Side-chain replacements in an antibody Fv designed against NIF3

The target was NGG1p interacting factor NIF3, possibly a single domain of it. The site combined helices bearing both acidic and basic residues with neighbouring strands and loops that offered hydrophobic side chains and exposed backbone. All structures and effects on binding described here were computed, not measured.

Target sequence: MKPTEKVKIQVYCPKSHADEVRLAIGDAGGGIIGNYTYCAFISQGKGYFLPQTGADPYLGEIGRIEEVEEVKIEFVCEKNKVKEVVKAIEKAHPYEEIPMDIFPLCNLDEFKLNEQDS

Starting Fv: VH: EVQLVESGGGLVQPGRSLRLSCTASGFTFSDYYMSWVRQAPGKGLEWVAEIHYKDSKYHTEYAESVKGRFTISRDDSKSIVYLQMNSLRTEDTALYYCTRRVRPKGKGPPGGGYFMDVWGKGTTVTVSS VL: DIQMTQSPSSVSASVGDRVTITCRASQSIDYNLNWYQQKPGKAPKLLIYAAKILHSGVPSRFSGSGSGTDFTLTISSLQPEDFASYFCQQSFEKPWTFGGGTKVEME

Predicted starting complex, target first:
Amino acid sequence: MKPTEKVKIQVYCPKSHADEVRLAIGDAGGGIIGNYTYCAFISQGKGYFLPQTGADPYLGEIGRIEEVEEVKIEFVCEKNKVKEVVKAIEKAHPYEEIPMDIFPLCNLDEFKLNEQDS
Amino acid sequence: EVQLVESGGGLVQPGRSLRLSCTASGFTFSDYYMSWVRQAPGKGLEWVAEIHYKDSKYHTEYAESVKGRFTISRDDSKSIVYLQMNSLRTEDTALYYCTRRVRPKGKGPPGGGYFMDVWGKGTTVTVSS
Amino acid sequence: DIQMTQSPSSVSASVGDRVTITCRASQSIDYNLNWYQQKPGKAPKLLIYAAKILHSGVPSRFSGSGSGTDFTLTISSLQPEDFASYFCQQSFEKPWTFGGGTKVEME
């Protein structure tokens, strides 16, 4: 299977920034599905982390596990817009180190039956 | 010196309109979110509206109590934020503050919440017959 | 909407007293809690953000504590200029909401 010209991106952010980050994604051209823009799926959860020596936590302490209320924002994005979308996320996101994953997507058309099989 | 100065308040009858202005100085205005917060006589503080900065595409958000009646806007060339208030009601009577919203950035979790570090002295809006 | 419940609504105190003000959120807001001071006829002034961090120029007699739903502002030794109203405000989700305030008055 070949990757498409689209990727799936997921980014985690504190609940306080969910709307700002989602809007920044859409402003930069992420989440376009046909004639629909600003498309995203948001799920709520808790983030856990242990700041180590060299971290610069806003609050909390190095060596202590912290829990925060977070959202995961998932959307699809054209590959040629990923740089602009990531830059927009970085500008809107409060953290210096941003938890974000980018996944290649299979082309859905490669799974459709060929109606002209001869 | 960072400064916000509101103007345009006054006495107005219910159903009428009024436009508030807030002139900013001493900082790069186009880089900041701006908000309006009001305080009714003898009451607490109520967030009213917010406008994003230029690179954030000037998105606007409103408290439910004013949605559809109030419009926030800004003119970055003049460093002014506006609040257009239509269909005014007696419950809109308040001292209206202009605020600058700040978010700490460049740190790790937890933290990074928003706060309003600069407030103007406010302009009074009185809505009565 | 997140409701912020502040107590007490007023307190009478003397210079030198320790004053404690509490703020409770209707749901967890992590550390997204600010404290403001407002003197009569004046605009609010930021004291503390992120529950615990003193804003620049705020005297060290002010301190904030708490996370989640329960927060405390403490003035360790009240000064004459501290007679004012104090408001908490959550910055976790819109609409930004404020506590009802606590008036600190001279006894």

Numbering runs sequentially along each chain and follows no antibody scheme. Antibody residues are marked heavy or light, and all others belong to the target.

Step 1 put phenylalanine in place of heavy Gly113, a CDR-H3 residue with no consistent target contact. Predicted affinity rose, and the variant became the working design. The ring lay against target Tyr58 and Leu59, and covering that hydrophobic patch probably outweighed the hydrogen bonds lost by heavy Arg103 and heavy Pro110.

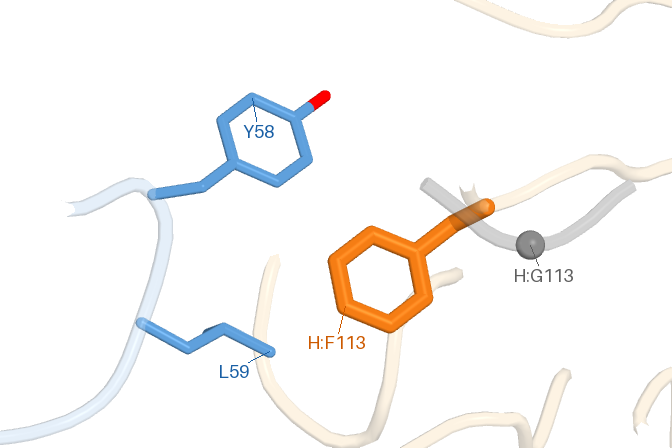
Phenylalanine in place of heavy Gly113 near Tyr58 and Leu59, with the old residue gray, the new one orange and target residues blue. These views use one predicted model apiece and draw its polar contacts as dashes; the text follows the consensus of the predictions, so the two can differ.

Step 2 tried valine in place of heavy Lys107, whose backbone hydrogen-bonded to that of target Glu96 and Glu97. Predicted affinity held steady, so lysine stayed. Valine kept the Glu96 bond and touched Asp56, suggesting that the main chain mattered more here than the positive charge.

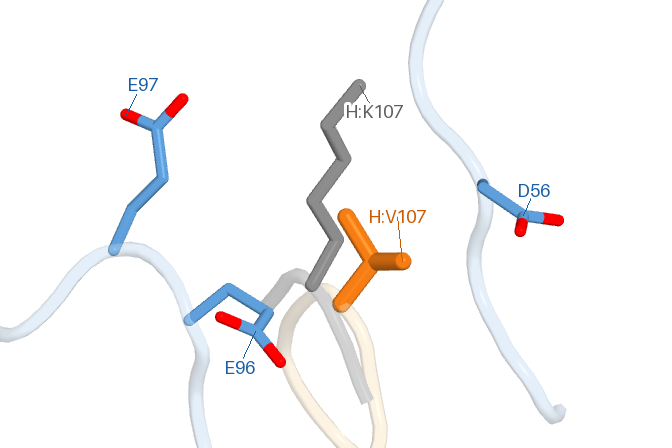
Valine in place of heavy Lys107, with target Asp56, Glu96 and Glu97.

In step 3, isoleucine went in place of heavy His59, a CDR-H2 residue that rested on target Leu23 and Asp27 and hydrogen-bonded to the latter. Predicted affinity fell sharply, and histidine was retained. No reliable binding arrangement emerged, but isoleucine's inability to hydrogen-bond with the aspartate is a plausible cause.

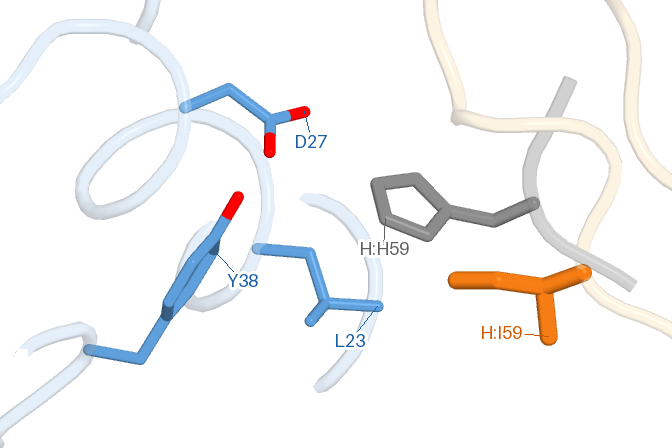
Isoleucine in place of heavy His59, with target Leu23, Asp27 and Tyr38.

Step 4 combined phenylalanine in place of heavy Gly106, tryptophan in place of heavy Pro110 and tyrosine in place of heavy Phe113. The glycine had made backbone bonds to target Pro94 and Glu96, the proline had touched Phe49 and Leu59, and heavy Phe113 had covered Tyr58 and Leu59. Predicted affinity fell, and the set was dropped. The new phenylalanine kept the backbone bonds and reached Tyr58, which the tyrosine no longer touched, while tryptophan added Gly60, Val68 and a backbone bond to Tyr95. The extra bulk may have strained the loop, though no single replacement can be blamed.

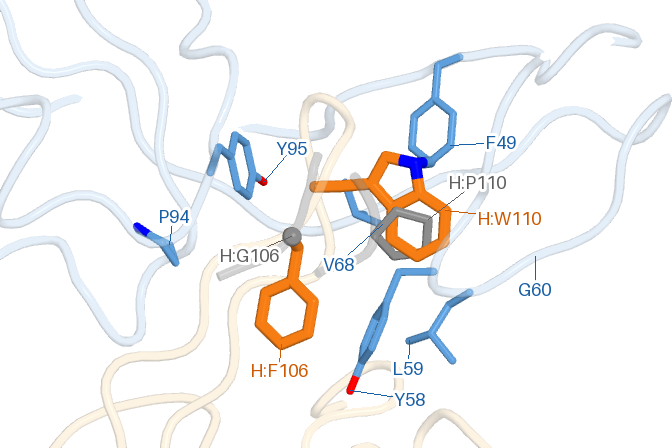
Tryptophan in place of heavy Pro110 and phenylalanine in place of heavy Gly106, near target Phe49, Tyr58, Leu59 and Tyr95.

Step 5 put leucine in place of heavy Lys105, which hydrogen-bonded to the backbone of target Glu90 and His93 and lay along Pro94, Tyr95 and Glu96. With predicted affinity falling, lysine was kept. Leucine found no lasting contact, the antibody shifted, and heavy Gly106 lost its backbone bonds. Heavy Lys107 took over the bonds to Glu90 and His93, suggesting that the carbonyls at this helix end favor an ammonium group.

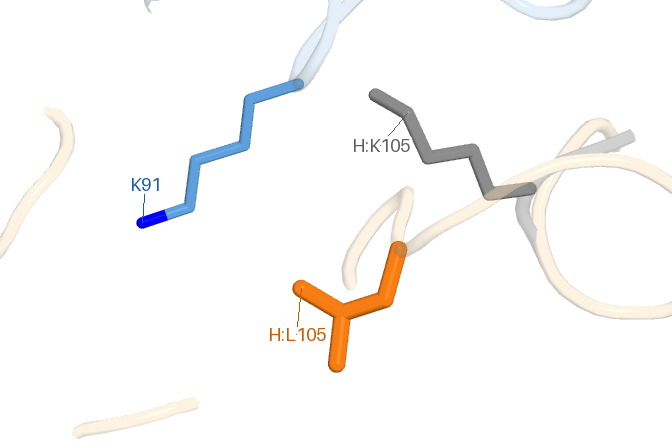
Leucine in place of heavy Lys105 near target Lys91, with the old binder overlaid on the new pose.

Step 6 tried asparagine in place of heavy His59, the partner of target Leu23 and Asp27. Predicted affinity fell steeply, and the replacement was discarded. The complex could not be modelled with confidence. Since both a hydrophobic and a small polar substitute fared badly, histidine probably supplied ring packing and hydrogen bonding together.

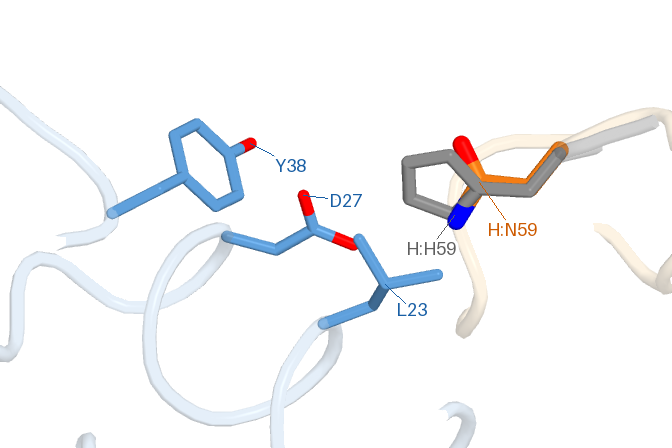
Asparagine in place of heavy His59, with target Leu23, Asp27 and Tyr38.

Step 7 introduced glutamate in place of light Phe92, which leaned on target Lys15 and Glu69 from CDR-L3. There was little change in predicted affinity, and phenylalanine remained. Glutamate touched Lys15 without forming a salt bridge and lost Glu69, so the ring seemed dispensable.

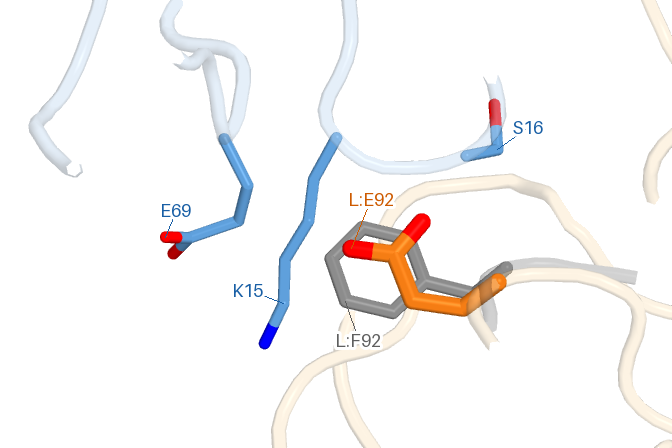
Glutamate in place of light Phe92, with target Lys15, Ser16 and Glu69.

Step 8 brought leucine in place of heavy His52, tryptophan in place of heavy Asp55 and asparagine in place of heavy Pro109. The histidine had grazed target Glu20 and Leu23, the aspartate had formed a salt bridge with Lys91, and the proline had sat against Phe49 and Tyr95. A large fall in predicted affinity ruled the set out and came without a dependable structure. Losing the charge pair or the proline's aromatic packing could have contributed, but the effects cannot be separated.

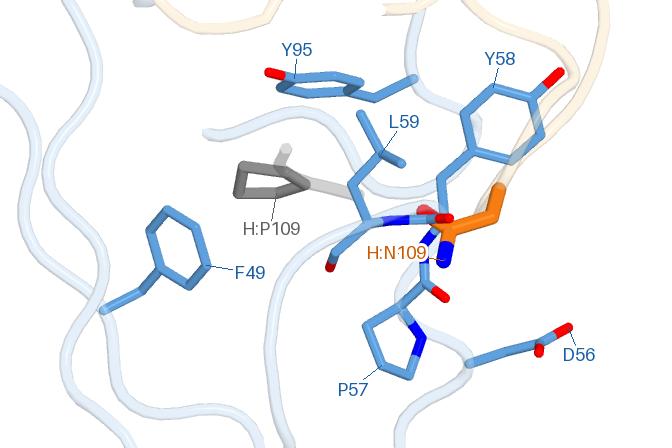
Asparagine in place of heavy Pro109, overlaid on the earlier design's pose near target Phe49, Leu59 and Tyr95.

Step 9 put histidine in place of heavy Gly108, which only brushed target Tyr95. Predicted affinity stayed level, and glycine was kept. Histidine touched Ala55 and hydrogen-bonded to Glu97 and the Asp56 backbone, so the contacts do not explain the lack of gain.

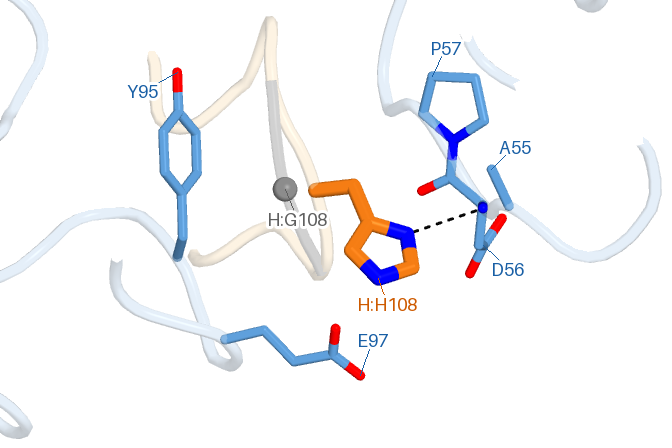
Histidine in place of heavy Gly108, with target Ala55, Asp56, Tyr95 and Glu97.

Step 10 combined isoleucine in place of heavy Tyr33, arginine in place of heavy Tyr53 and arginine in place of heavy Gly112. The tyrosines had rested on target Glu20 and Lys91 respectively, while the glycine skimmed Ser16, His17, Pro94 and Tyr95. Predicted affinity fell a long way, and none was carried forward. With no trustworthy pose, charge repulsion near Lys91 and crowding at the former glycine are only possibilities.

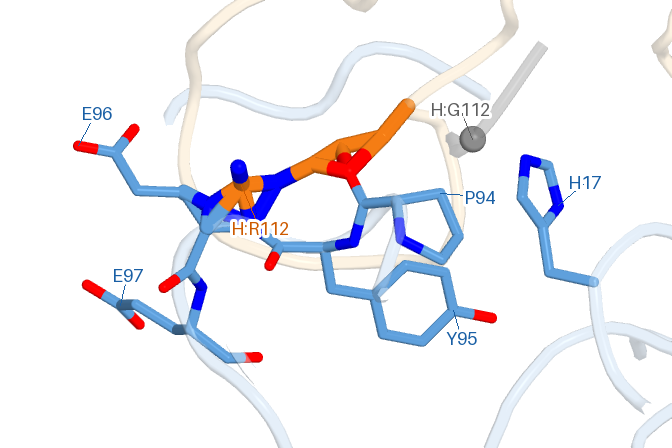
Arginine in place of heavy Gly112, with target His17, Pro94 and Tyr95.

Step 11 tried alanine in place of heavy Gly106, the backbone partner of target Pro94 and Glu96. A rise in predicted affinity brought alanine into the working design. The contacts were unchanged and offer no explanation. Alanine may have restrained the loop in its bound shape without the bulk of the phenylalanine tried earlier.

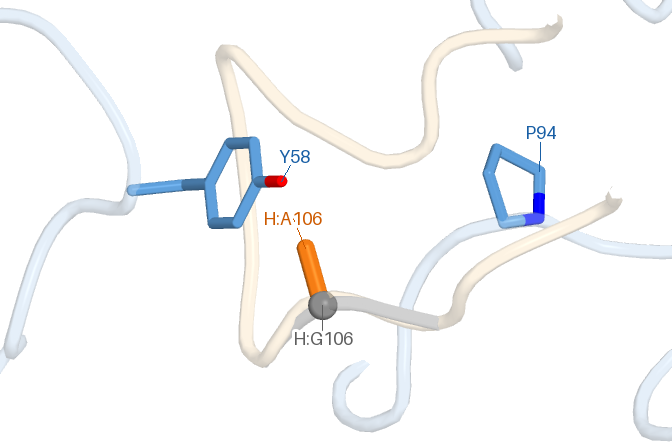
Alanine in place of heavy Gly106, with target Tyr58 and Pro94.

Step 12 put phenylalanine in place of heavy Tyr33, methionine in place of heavy Arg103 and serine in place of heavy Pro104. The tyrosine had touched and hydrogen-bonded to target Glu20, the arginine had bonded to the Lys91 backbone, and the proline had scarcely reached Pro94. Predicted affinity rose, and all three joined the working design. Phenylalanine still lay on Glu20 without the hydrogen bond, serine stayed marginal, and methionine settled against His17, Ala92, His93 and Pro94. That packing may have offset the lost polar contacts, although methionine was never tested alone.

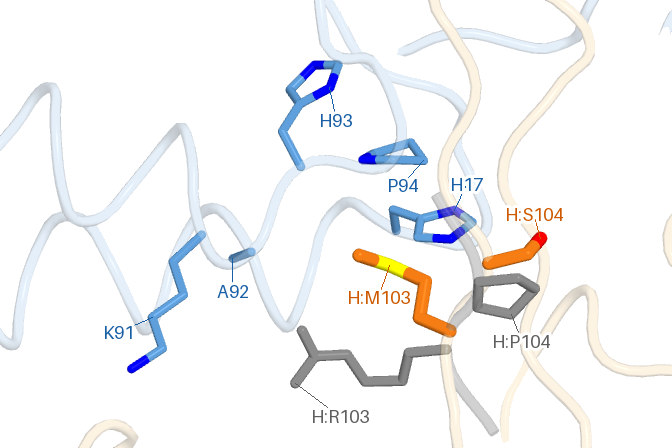
Methionine in place of heavy Arg103 and serine in place of heavy Pro104, with target His17 and Lys91 through Pro94.

In step 13, threonine went in place of heavy Arg101, which formed a salt bridge with target Glu20. Predicted affinity fell sharply, so arginine stayed. Threonine made no stable contact, heavy Tyr114 lost its own hydrogen bond to Glu20, and heavy Met103 came away from His93 and Pro94. Arginine probably both balanced the glutamate's charge and organized its neighbours.

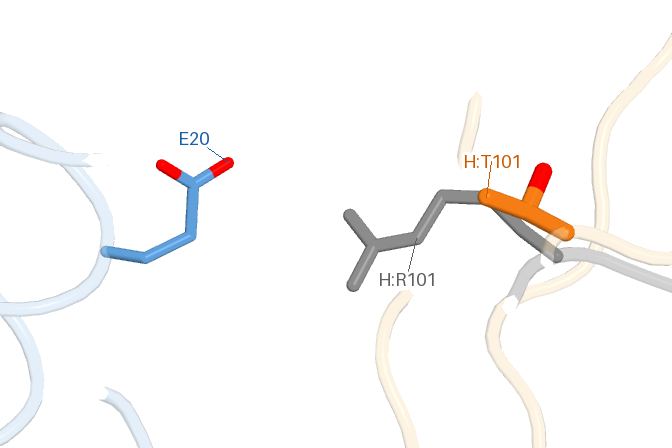
Threonine in place of heavy Arg101, with target Glu20.

Step 14 tried arginine in place of light Tyr31, a CDR-L1 residue lying against target Leu59. Predicted affinity was essentially unchanged, and tyrosine remained. Arginine kept the Leu59 contact and added a salt bridge to Glu66, whose benefit may have been cancelled by the cost of shedding water.

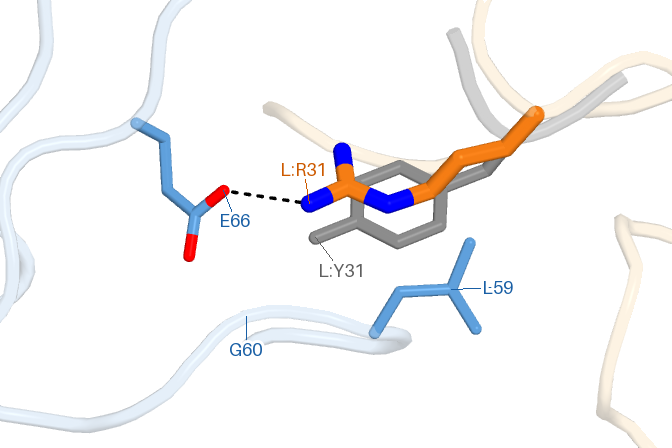
Arginine in place of light Tyr31, with target Leu59, Gly60 and Glu66.

Step 15 brought asparagine in place of heavy His52, leucine in place of heavy Pro110 and tyrosine in place of light Trp96. The histidine had lightly touched target Glu20 and Leu23, the proline had rested on Phe49, and the tryptophan had no regular contact. Together they made predicted affinity fall and were set aside. Asparagine lost contact, leucine added Glu66 and Val68, and tyrosine grazed Glu20. That glutamate gained a salt bridge to light Lys94 but lost its bond to heavy Tyr114, possibly an unfavorable exchange.

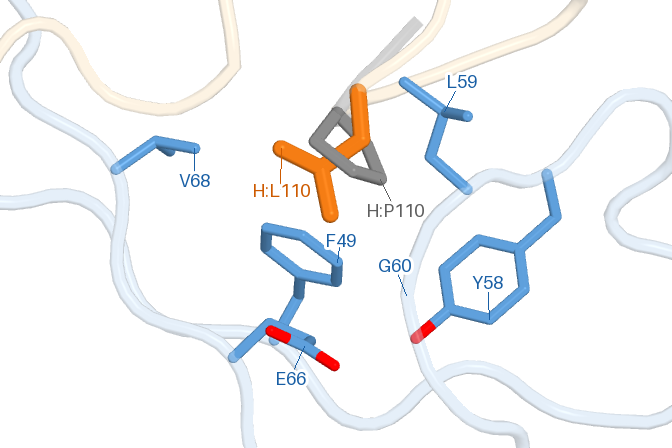
Leucine in place of heavy Pro110, with target Phe49, Glu66 and Val68.

Step 16 put threonine in place of heavy Asp55, the salt-bridge partner of target Lys91. Predicted affinity hardly moved, and aspartate was retained. Threonine hydrogen-bonded to the same lysine, so a neutral polar partner appeared sufficient.

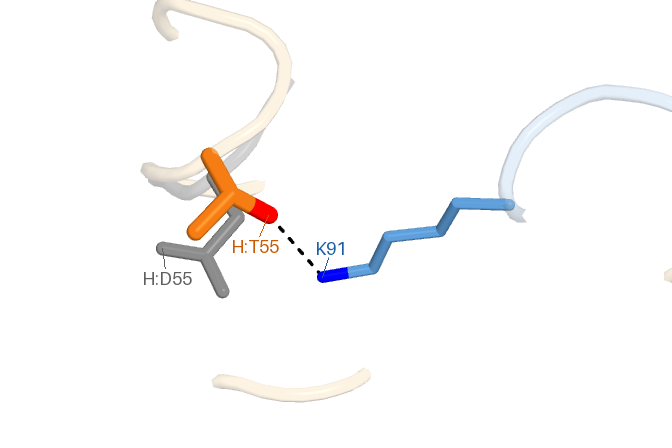
Threonine in place of heavy Asp55, with target Lys91.

The best design overall was the working design from step 12, whose heavy chain carried Phe33, Met103, Ser104, Ala106 and Phe113 beside an unchanged light chain. Its predicted affinity was far above the start's, and its interface was modelled with moderate confidence.

Final Fv: VH: EVQLVESGGGLVQPGRSLRLSCTASGFTFSDYFMSWVRQAPGKGLEWVAEIHYKDSKYHTEYAESVKGRFTISRDDSKSIVYLQMNSLRTEDTALYYCTRRVMSKAKGPPGGFYFMDVWGKGTTVTVSS VL: DIQMTQSPSSVSASVGDRVTITCRASQSIDYNLNWYQQKPGKAPKLLIYAAKILHSGVPSRFSGSGSGTDFTLTISSLQPEDFASYFCQQSFEKPWTFGGGTKVEME

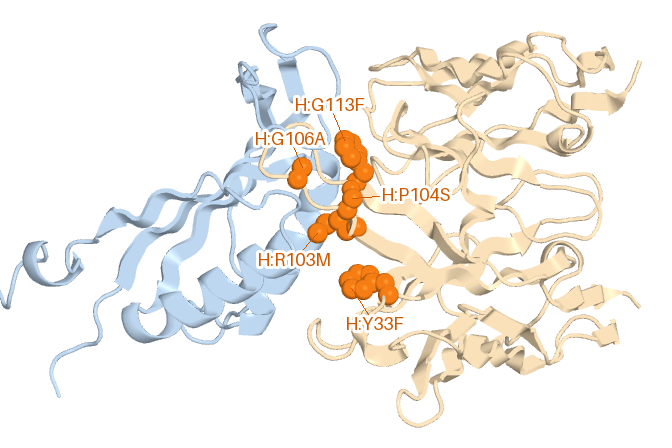
The whole final complex, with the target pale blue, the binder pale orange and side chains that differ from the start as orange spheres.

The predictions favored specific polar anchors on the target's helices: arginine at heavy 101 for Glu20, histidine at heavy 59 for Leu23 and Asp27, and lysine at heavy 105 for the backbone of Glu90 and His93. They also favored phenylalanine at heavy 113 against target Leu59, and alanine at heavy 106, where the backbones paired. Methionine at heavy 103, phenylalanine at heavy 33 and serine at heavy 104 were favored as a group.

Heavy 55, 107 and 108 and light 31 and 92 each tolerated a replacement, but added polar contacts there brought no predicted gain. The clearest thing to avoid was replacing an anchor. Combinations that loaded CDR-H3 with bulky side chains or removed heavy Pro109 or heavy Pro110 from target Phe49 were also disfavored, though the share of each replacement remained uncertain.